# Minibinder design against a Saliceae K-box protein

The target is a K-box domain-containing protein from Saliceae, possibly a single domain of it.

Target sequence: MLDDGVHAMLVKEIAQKNCELRHMRGEDLQELTWEELQKLEKSVEGSLRRIVEEKGEKGIKEINALKTKGEQLVEENQRLKQQVMDLSAGQRRLLEPDKSSDSLVTNISSMSSADPRQDYDSSCAFLKLGLPFPD

Starting binder: NKLLKLAAGGDSDTMDIIIIALENLLDRVRELKRAHKSGDSDKLKIAIENYTEAAEVFFAVAN

Predicted structure:
């Protein structure tokens, strides 16, 4: 909306100038001095420069926003992975200590759970085959 | 300096269309200046007509 307003204002300013030239007659060659033509050229150059700069700034802002969003998604993914690893470690401890009811010692024996909670290929940890996966 | 733009668009495509029209208008101003400096009234008349047409195009696409 605001961007449309800026474009419309620039257009109207230039169009008014051009309409004035037209309205003064297509044959008003003498009405425009060299100085007036130079002013007209500068005005058109300025309008062009401004809109090109605005387009570039919009593009850069959009790229930066996408980069920031991507960084946020990567961080969230890492956080979620850490949460899953933490849950798996807690789940394993719960299963081994109380399940064994042997009180903890068992997590050492570990059903071959050489699964370091660290990497947490929790898919394997969710293997309910011998381990009571919640379901 | 032709942009390969589909005029379908959001704001960016609209800006591209306006930029093209302004570039054309600027070229016409420069031709108008050269014709004015030359003192050739036929060239000046043609340059004024070409500028007016470019201005109409610019006004039409920017509105």
């Amino acid at each position: 909306m605001l961007d449309d307003g800026v474009h419309a204002m620039l257009v109207k300013e230039i169009a008014q100038k051009n309409c004035e030239l037209r309205h003064m007659r297509g044959e008003d060659l003498q009405e425009l001095t060299w100085e007036e033509l130079q002013k007209l050229e500068k005005s058109v150059e300025g309008s062009l420069r401004r809109i090109v700069e605005e387009k570039g700034e919009k593009g850069i802002k959009e790229i930066n926003a996408l980069k920031t969003k991507g960084e946020q998604l990567v961080e969230e993914n890492q956080r979620l992975k850490q949460q899953v690893m933490d849950l798996s470690a807690g789940q394993r401890r719960l299963l081994e200590p109380d399940k064994s009811s042997d009180s903890l010692v068992t997590n050492i024996s570990s059903m071959s759970s050489a699964d370091p909670r660290q990497d947490y290929d929790s898919s394997c940890a969710f293997l309910k085959l011998g381990l009571p996966f919640p379901d | 300096n032709k942009l390969l733009k589909l005029a379908a668009g959001g704001d960016s495509d609209t800006m591209d269309i306006i930029i093209i029209a302004l570039e054309n208008l600027l070229d016409r101003v420069r031709e108008l200046k050269r014709a004015h400096k030359s003192g050739d009234s036929d060239k000046l008349k043609i340059a004024i007509e070409n500028y007016t047409e470019a201005a109409e195009v610019f006004f039409a696409v920017a509105n």

All structures and binding effects here come from a prediction model, so they are plausible estimates and not measurements.

## The target's Trp34 patch and the binder's third helix

The first mutation is H36F. Binder His36 rests against target Trp34 and Leu37 and hydrogen-bonds to the backbone of target Leu32. Predicted binding is unchanged, so the starting design remains the current lead. Phe36 keeps the packing and adds target Thr33, which may offset the lost hydrogen bond.

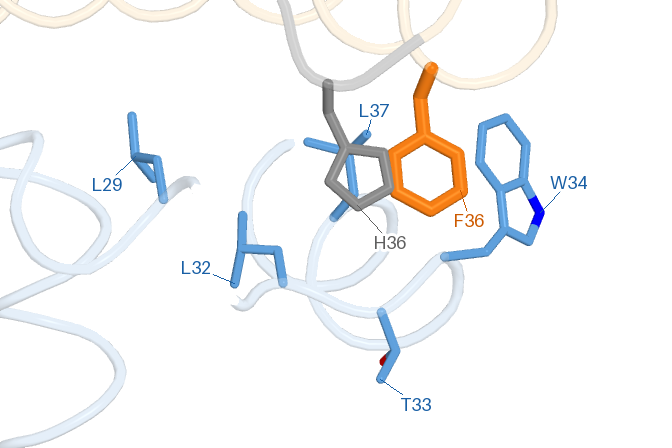
H36F near target Leu32, Thr33, Trp34 and Leu37, with the old side chain gray, the new one orange and target residues blue. These views use one predicted model apiece and draw its polar contacts as dashes; the text counts only contacts that most of the models share.

L44Y and F58I change two third-helix residues that have no consistent target contact. Predicted affinity is lower, and the pair is dropped. Tyr44 reaches target Gln30 and Leu37 and hydrogen-bonds to the Leu29 backbone, while Ile58 makes no lasting contact. Target Ile51 trades binder Met15 for Leu22 as a partner. These contacts do not explain the loss or single out either mutation.

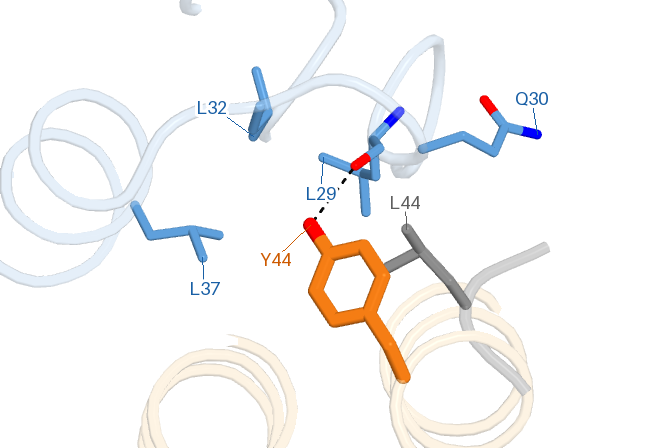
L44Y beside target Leu29, Gln30, Leu32 and Leu37.

K45R replaces a binder lysine that stays clear of the target. The mutant is predicted to bind about as well and is not kept. Arg45 has the same charge and likewise finds no partner.

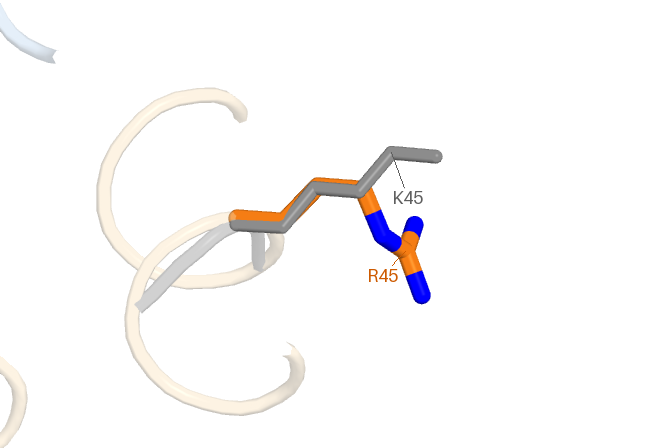
K45R, with the old binder overlaid on the new pose and no target residue near enough to draw.

## The target's acidic patch and the binder's periphery

L26E puts a carboxylate where binder Leu26 packs against target Val44 and Glu45. This is expected to hurt, so leucine stays. Glu26 loses Val44 and sits close to the like charge of Glu45, and binder Met15 lets go of target Ile51. Repulsion and lost hydrophobic packing probably both contribute.

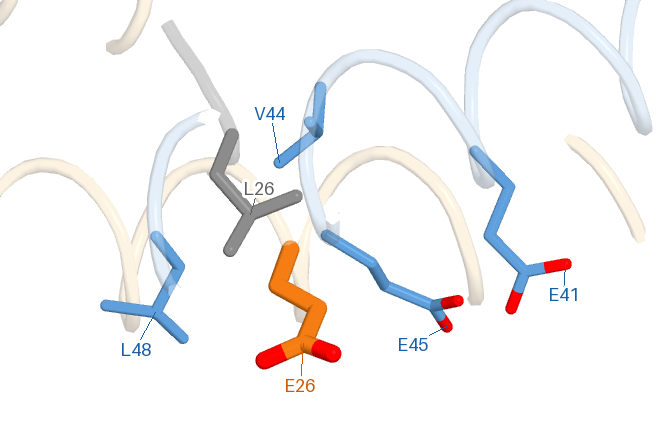
L26E among target Glu41, Val44, Glu45 and Leu48.

E56K reverses the charge of a third-helix residue with no regular target partner. Predicted binding holds level, and the current lead stands. Lys56 also stays off the target, which likely explains why its charge matters little.

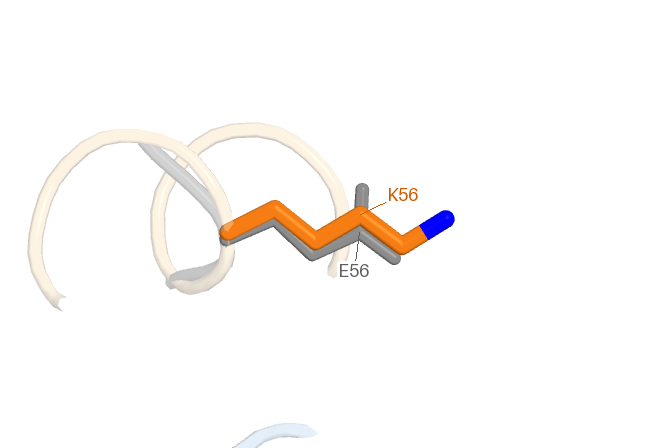
E56K, with the old binder overlaid on the new pose and no target residue in range.

R30Y replaces the binder arginine that forms salt bridges with target Glu41 and Glu45. Predicted affinity is about the same, and the mutation is not adopted. Tyr30 lies against Glu41. Either that packing compensates, or the salt bridges add little, as is common for ion pairs exposed to water.

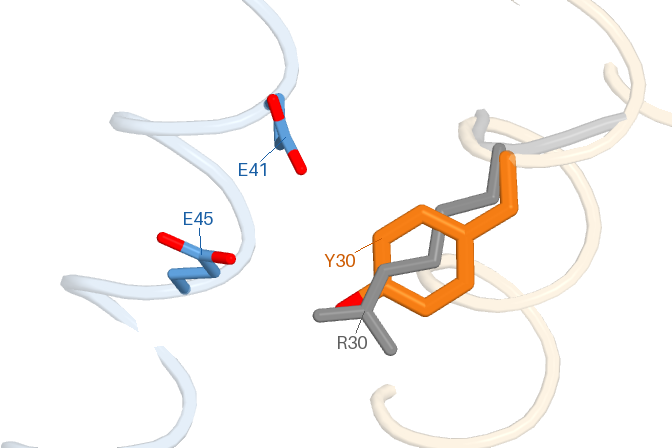
R30Y beside target Glu41 and Glu45, with the old binder overlaid on the new pose.

## Along the binder's second helix

The next mutant combines E23M with H36F. Binder Glu23 touches target Leu48, and His36 has its contacts with target Leu32, Trp34 and Leu37. Predicted binding is improved, making this the current lead. Met23 packs against Leu48, which binder Ile19 releases, and Phe36 again covers target Thr33, Trp34 and Leu37. Since H36F alone is neutral, the gain probably comes from Met23, by itself or with Phe36. A nonpolar side chain should suit a leucine neighbor better than a carboxylate does.

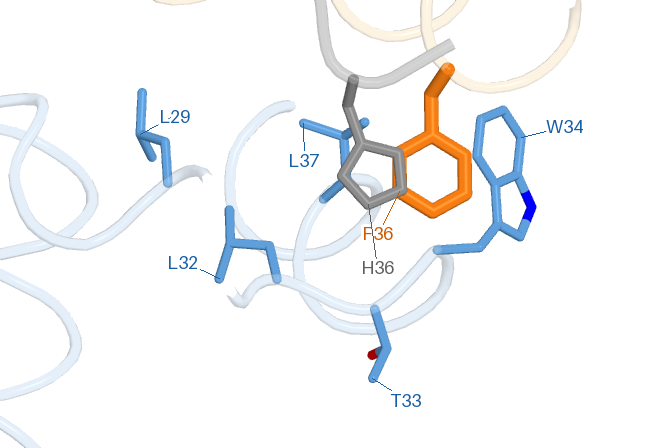
H36F in the double mutant, near target Thr33, Trp34 and Leu37.

L22M and L26R alter two binder leucines: Leu22 lies on target Ser47 and Leu48, and Leu26 on target Val44 and Glu45. Predicted binding is reduced, and both leucines are retained. Met22 keeps the same partners. Arg26 touches Glu45 and Leu48 but loses Val44, and binder Arg30 loses its salt bridge to target Glu41. Both charged replacements at position 26 give up Val44, a plausible shared cause, although Met22 may also contribute here.

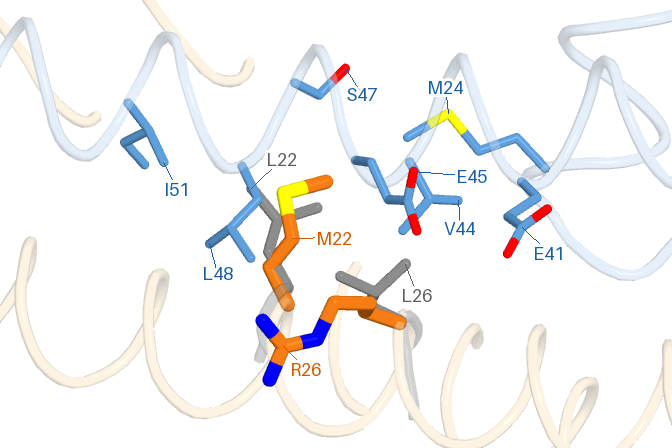
L22M and L26R near target Val44, Glu45, Ser47 and Leu48.

L22H offers a polar ring in place of the leucine against target Ser47 and Leu48. The mutant has lower predicted affinity and is set aside. His22 keeps both contacts and even hydrogen-bonds to Ser47. That bond may not repay the cost of taking a polar group out of water and into largely hydrophobic surroundings.

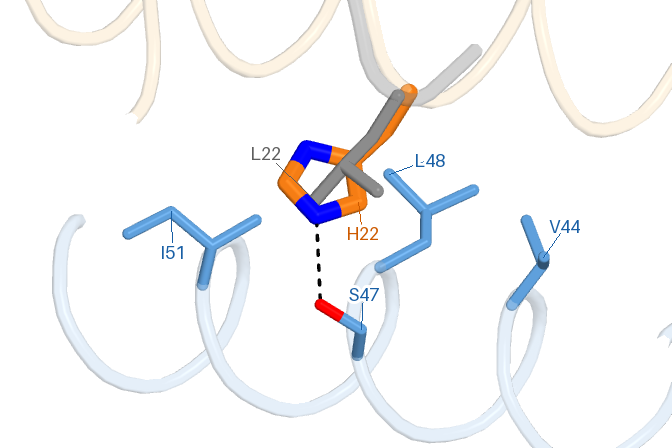
L22H among target Val44, Ser47, Leu48 and Ile51.

V29I enlarges a binder residue that contacts target Glu41, while F58V shrinks one that grazes target Met24. Predicted binding is sharply reduced, and neither is carried forward. The complex can no longer be modelled with confidence, so there are no reliable new contacts to read. Crowding at position 29 or loss of the ring at 58 could be responsible.

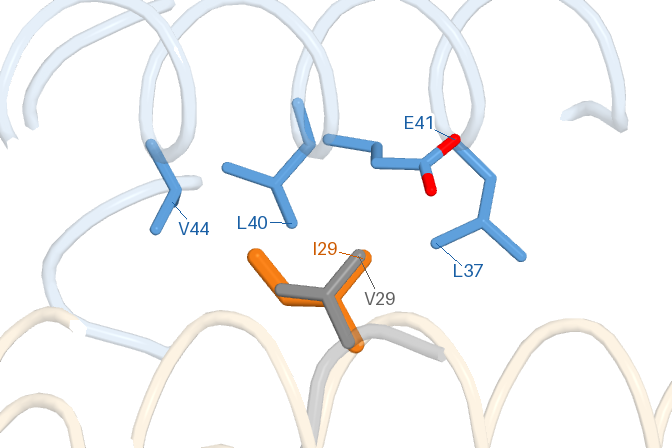
V29I overlaid on the earlier design's pose, near target Leu37, Leu40, Glu41 and Val44.

I20V trims a second-helix residue that has no persistent contact with the target. There is no real change in predicted binding, and Ile20 stays. Val20 is also outside the interface, so the missing carbon probably costs little.

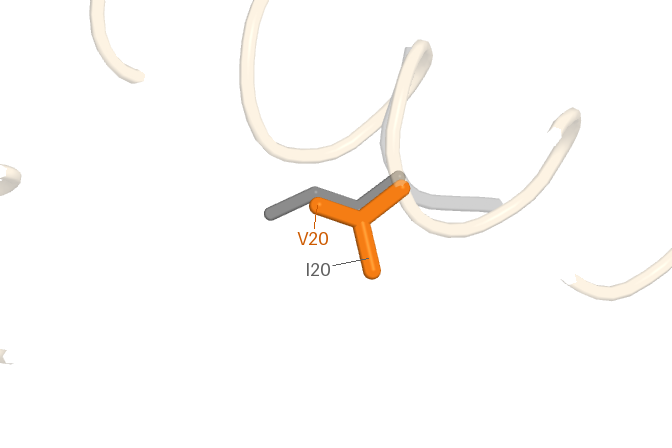
I20V, with no target residue close enough to show.

## The third helix and the edges of the interface

L44H revisits binder Leu44, which still has no stable hold on the target. It is expected to help, and the mutant becomes the current lead. His44 only brushes target Gln30, and binder Lys33 loses a contact with target Leu37. A polar residue may suit this edge better than leucine, but the contacts offer no clear explanation.

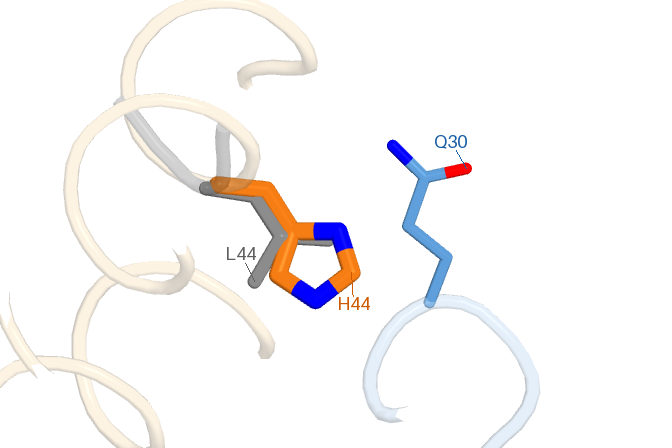
L44H next to target Gln30.

I18A shortens a binder side chain resting on target Ile51, and E49R reverses a charge that lies off the interface. Together they leave predicted affinity unchanged and are not kept. Ala18 hardly reaches Ile51, Arg49 finds no partner, and binder Lys2 comes near the like charge of target Arg25. The Ile18 contact seems dispensable, unless Arg49 masks its loss.

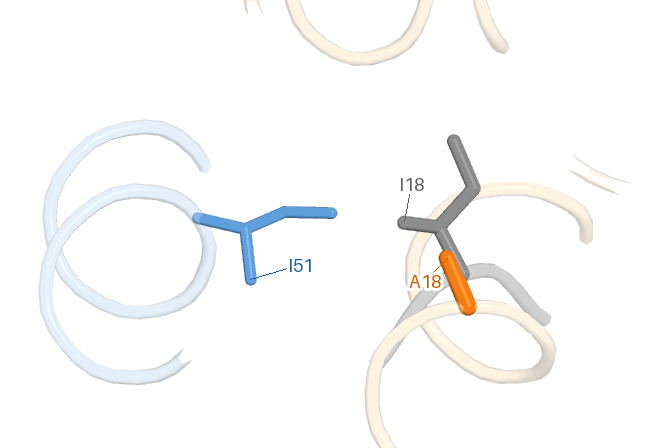
I18A beside target Ile51.

F36Y adds a hydroxyl to the binder ring on target Trp34 and Leu37, and A55V enlarges the alanine against target Arg25. The pair is expected to hurt, so the current lead is retained. The pose shifts: Tyr36 adds target Thr33, binder Lys33 regains target Leu37, and Val55 meets target Asn18 instead of Arg25. Binder Tyr51 moves onto target Leu21, losing its packing with target Met24 and Gly26 and its hydrogen bond to the Met24 backbone. The bulkier valine may displace the third helix, though neither mutation is tested alone.

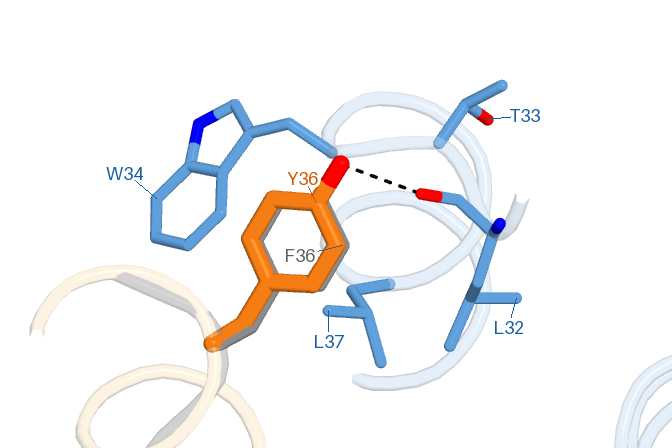
F36Y near target Thr33, Trp34 and Leu37, with the old binder overlaid on the new pose.

L4A changes a first-helix residue without a regular target contact, and F58Y changes the ring that skims target Met24. Predicted affinity is higher, and both mutations enter the current lead. Ala4 stays off the target, while Tyr58 settles more fully against Met24. That closer packing is a plausible reason, but an indirect effect of Ala4 cannot be excluded.

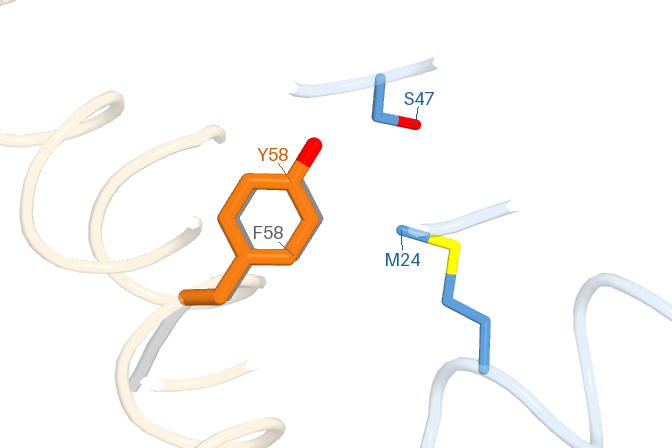
F58Y beside target Met24 and Ser47.

L26V shortens the binder leucine on target Val44 and Glu45. It comes with Y51L, which replaces a tyrosine that touches target Met24, Gly26, Leu29 and Leu40 and hydrogen-bonds to the Met24 backbone. Predicted binding is reduced, and the pair is discarded. Val26 keeps both partners, but Leu51 holds only Leu29. Binder Ala55 and Phe59 also lose target Arg25 and Met24, respectively. This suggests that Tyr51 anchors the third helix, although Val26 may share the cost.

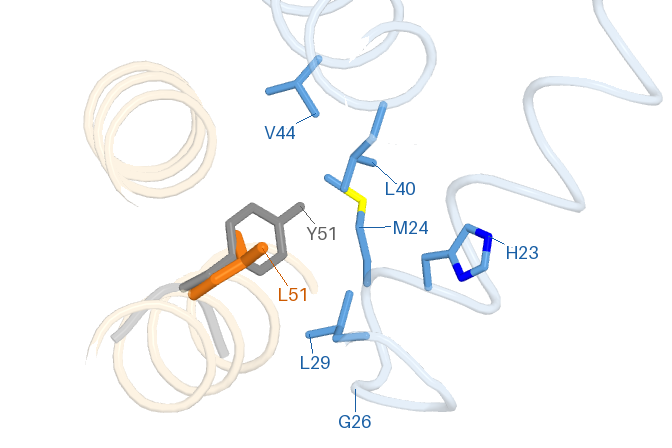
Y51L near target Met24, Gly26, Leu29 and Leu40.

D11F changes a binder loop residue in faint contact with target Lys58. K33Q replaces a lysine that lies on target Trp34 and forms a salt bridge with target Glu41. Predicted binding stays about the same, and the current lead is unaltered. Phe11 packs against Lys58. Gln33 keeps Trp34 and hydrogen-bonds to Glu41 and the target Leu37 backbone, while binder Phe36 loses target Thr33. The hydrogen bonds may stand in for the salt bridge.

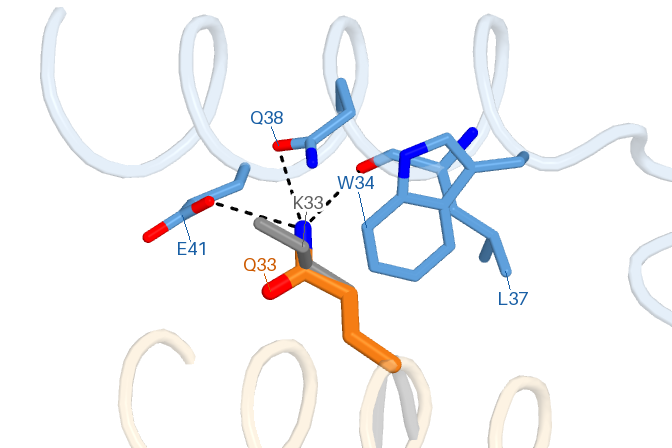
K33Q among target Trp34, Leu37, Gln38 and Glu41.

## The whole interface

The best design carries L4A, E23M, H36F, L44H and F58Y. Its predicted binding is greatly improved over the start, and its interface is modelled with confidence.

Final binder: NKLAKLAAGGDSDTMDIIIIALMNLLDRVRELKRAFKSGDSDKHKIAIENYTEAAEVYFAVAN

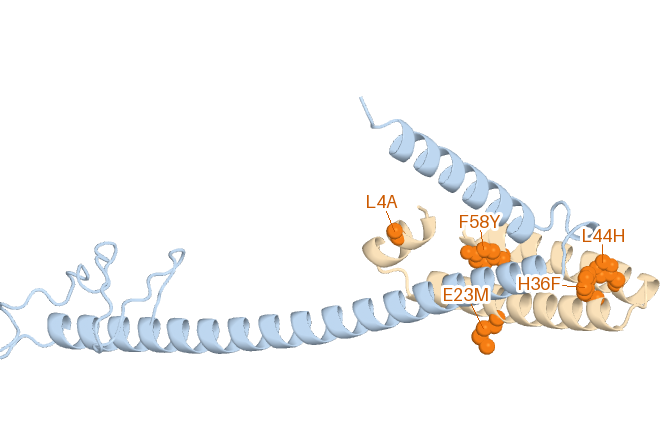
The final complex, with the target pale blue, the binder pale orange and the mutated side chains as orange spheres.

The predictions favor a long nonpolar face on the binder's second helix, covering target Trp34, Leu37, Leu40, Val44, Leu48, Ile51 and Val52. Binder Met15, Ile19, Leu25, Val29 and Leu32 supply much of it. At its center, leucine is preferred at positions 22 and 26, and methionine appears to suit position 23. Position 36 accepts histidine or phenylalanine. Binder Asp16, Arg30 and Lys33 pair with charged target residues, but the salt bridges of the latter two look replaceable.

On the third helix, the predictions favor aromatic side chains around target Met24: Tyr51 with its backbone hydrogen bond, Tyr58 and Phe59. They also favor histidine at position 44 and, tentatively, a small residue at 55.

They argue against histidine at binder position 22 and charge at 26, especially an acid beside target Glu45. Replacing the ring at 51 or 58 with an aliphatic side chain also looks risky, as does enlarging Val29, though that evidence comes only from double mutants.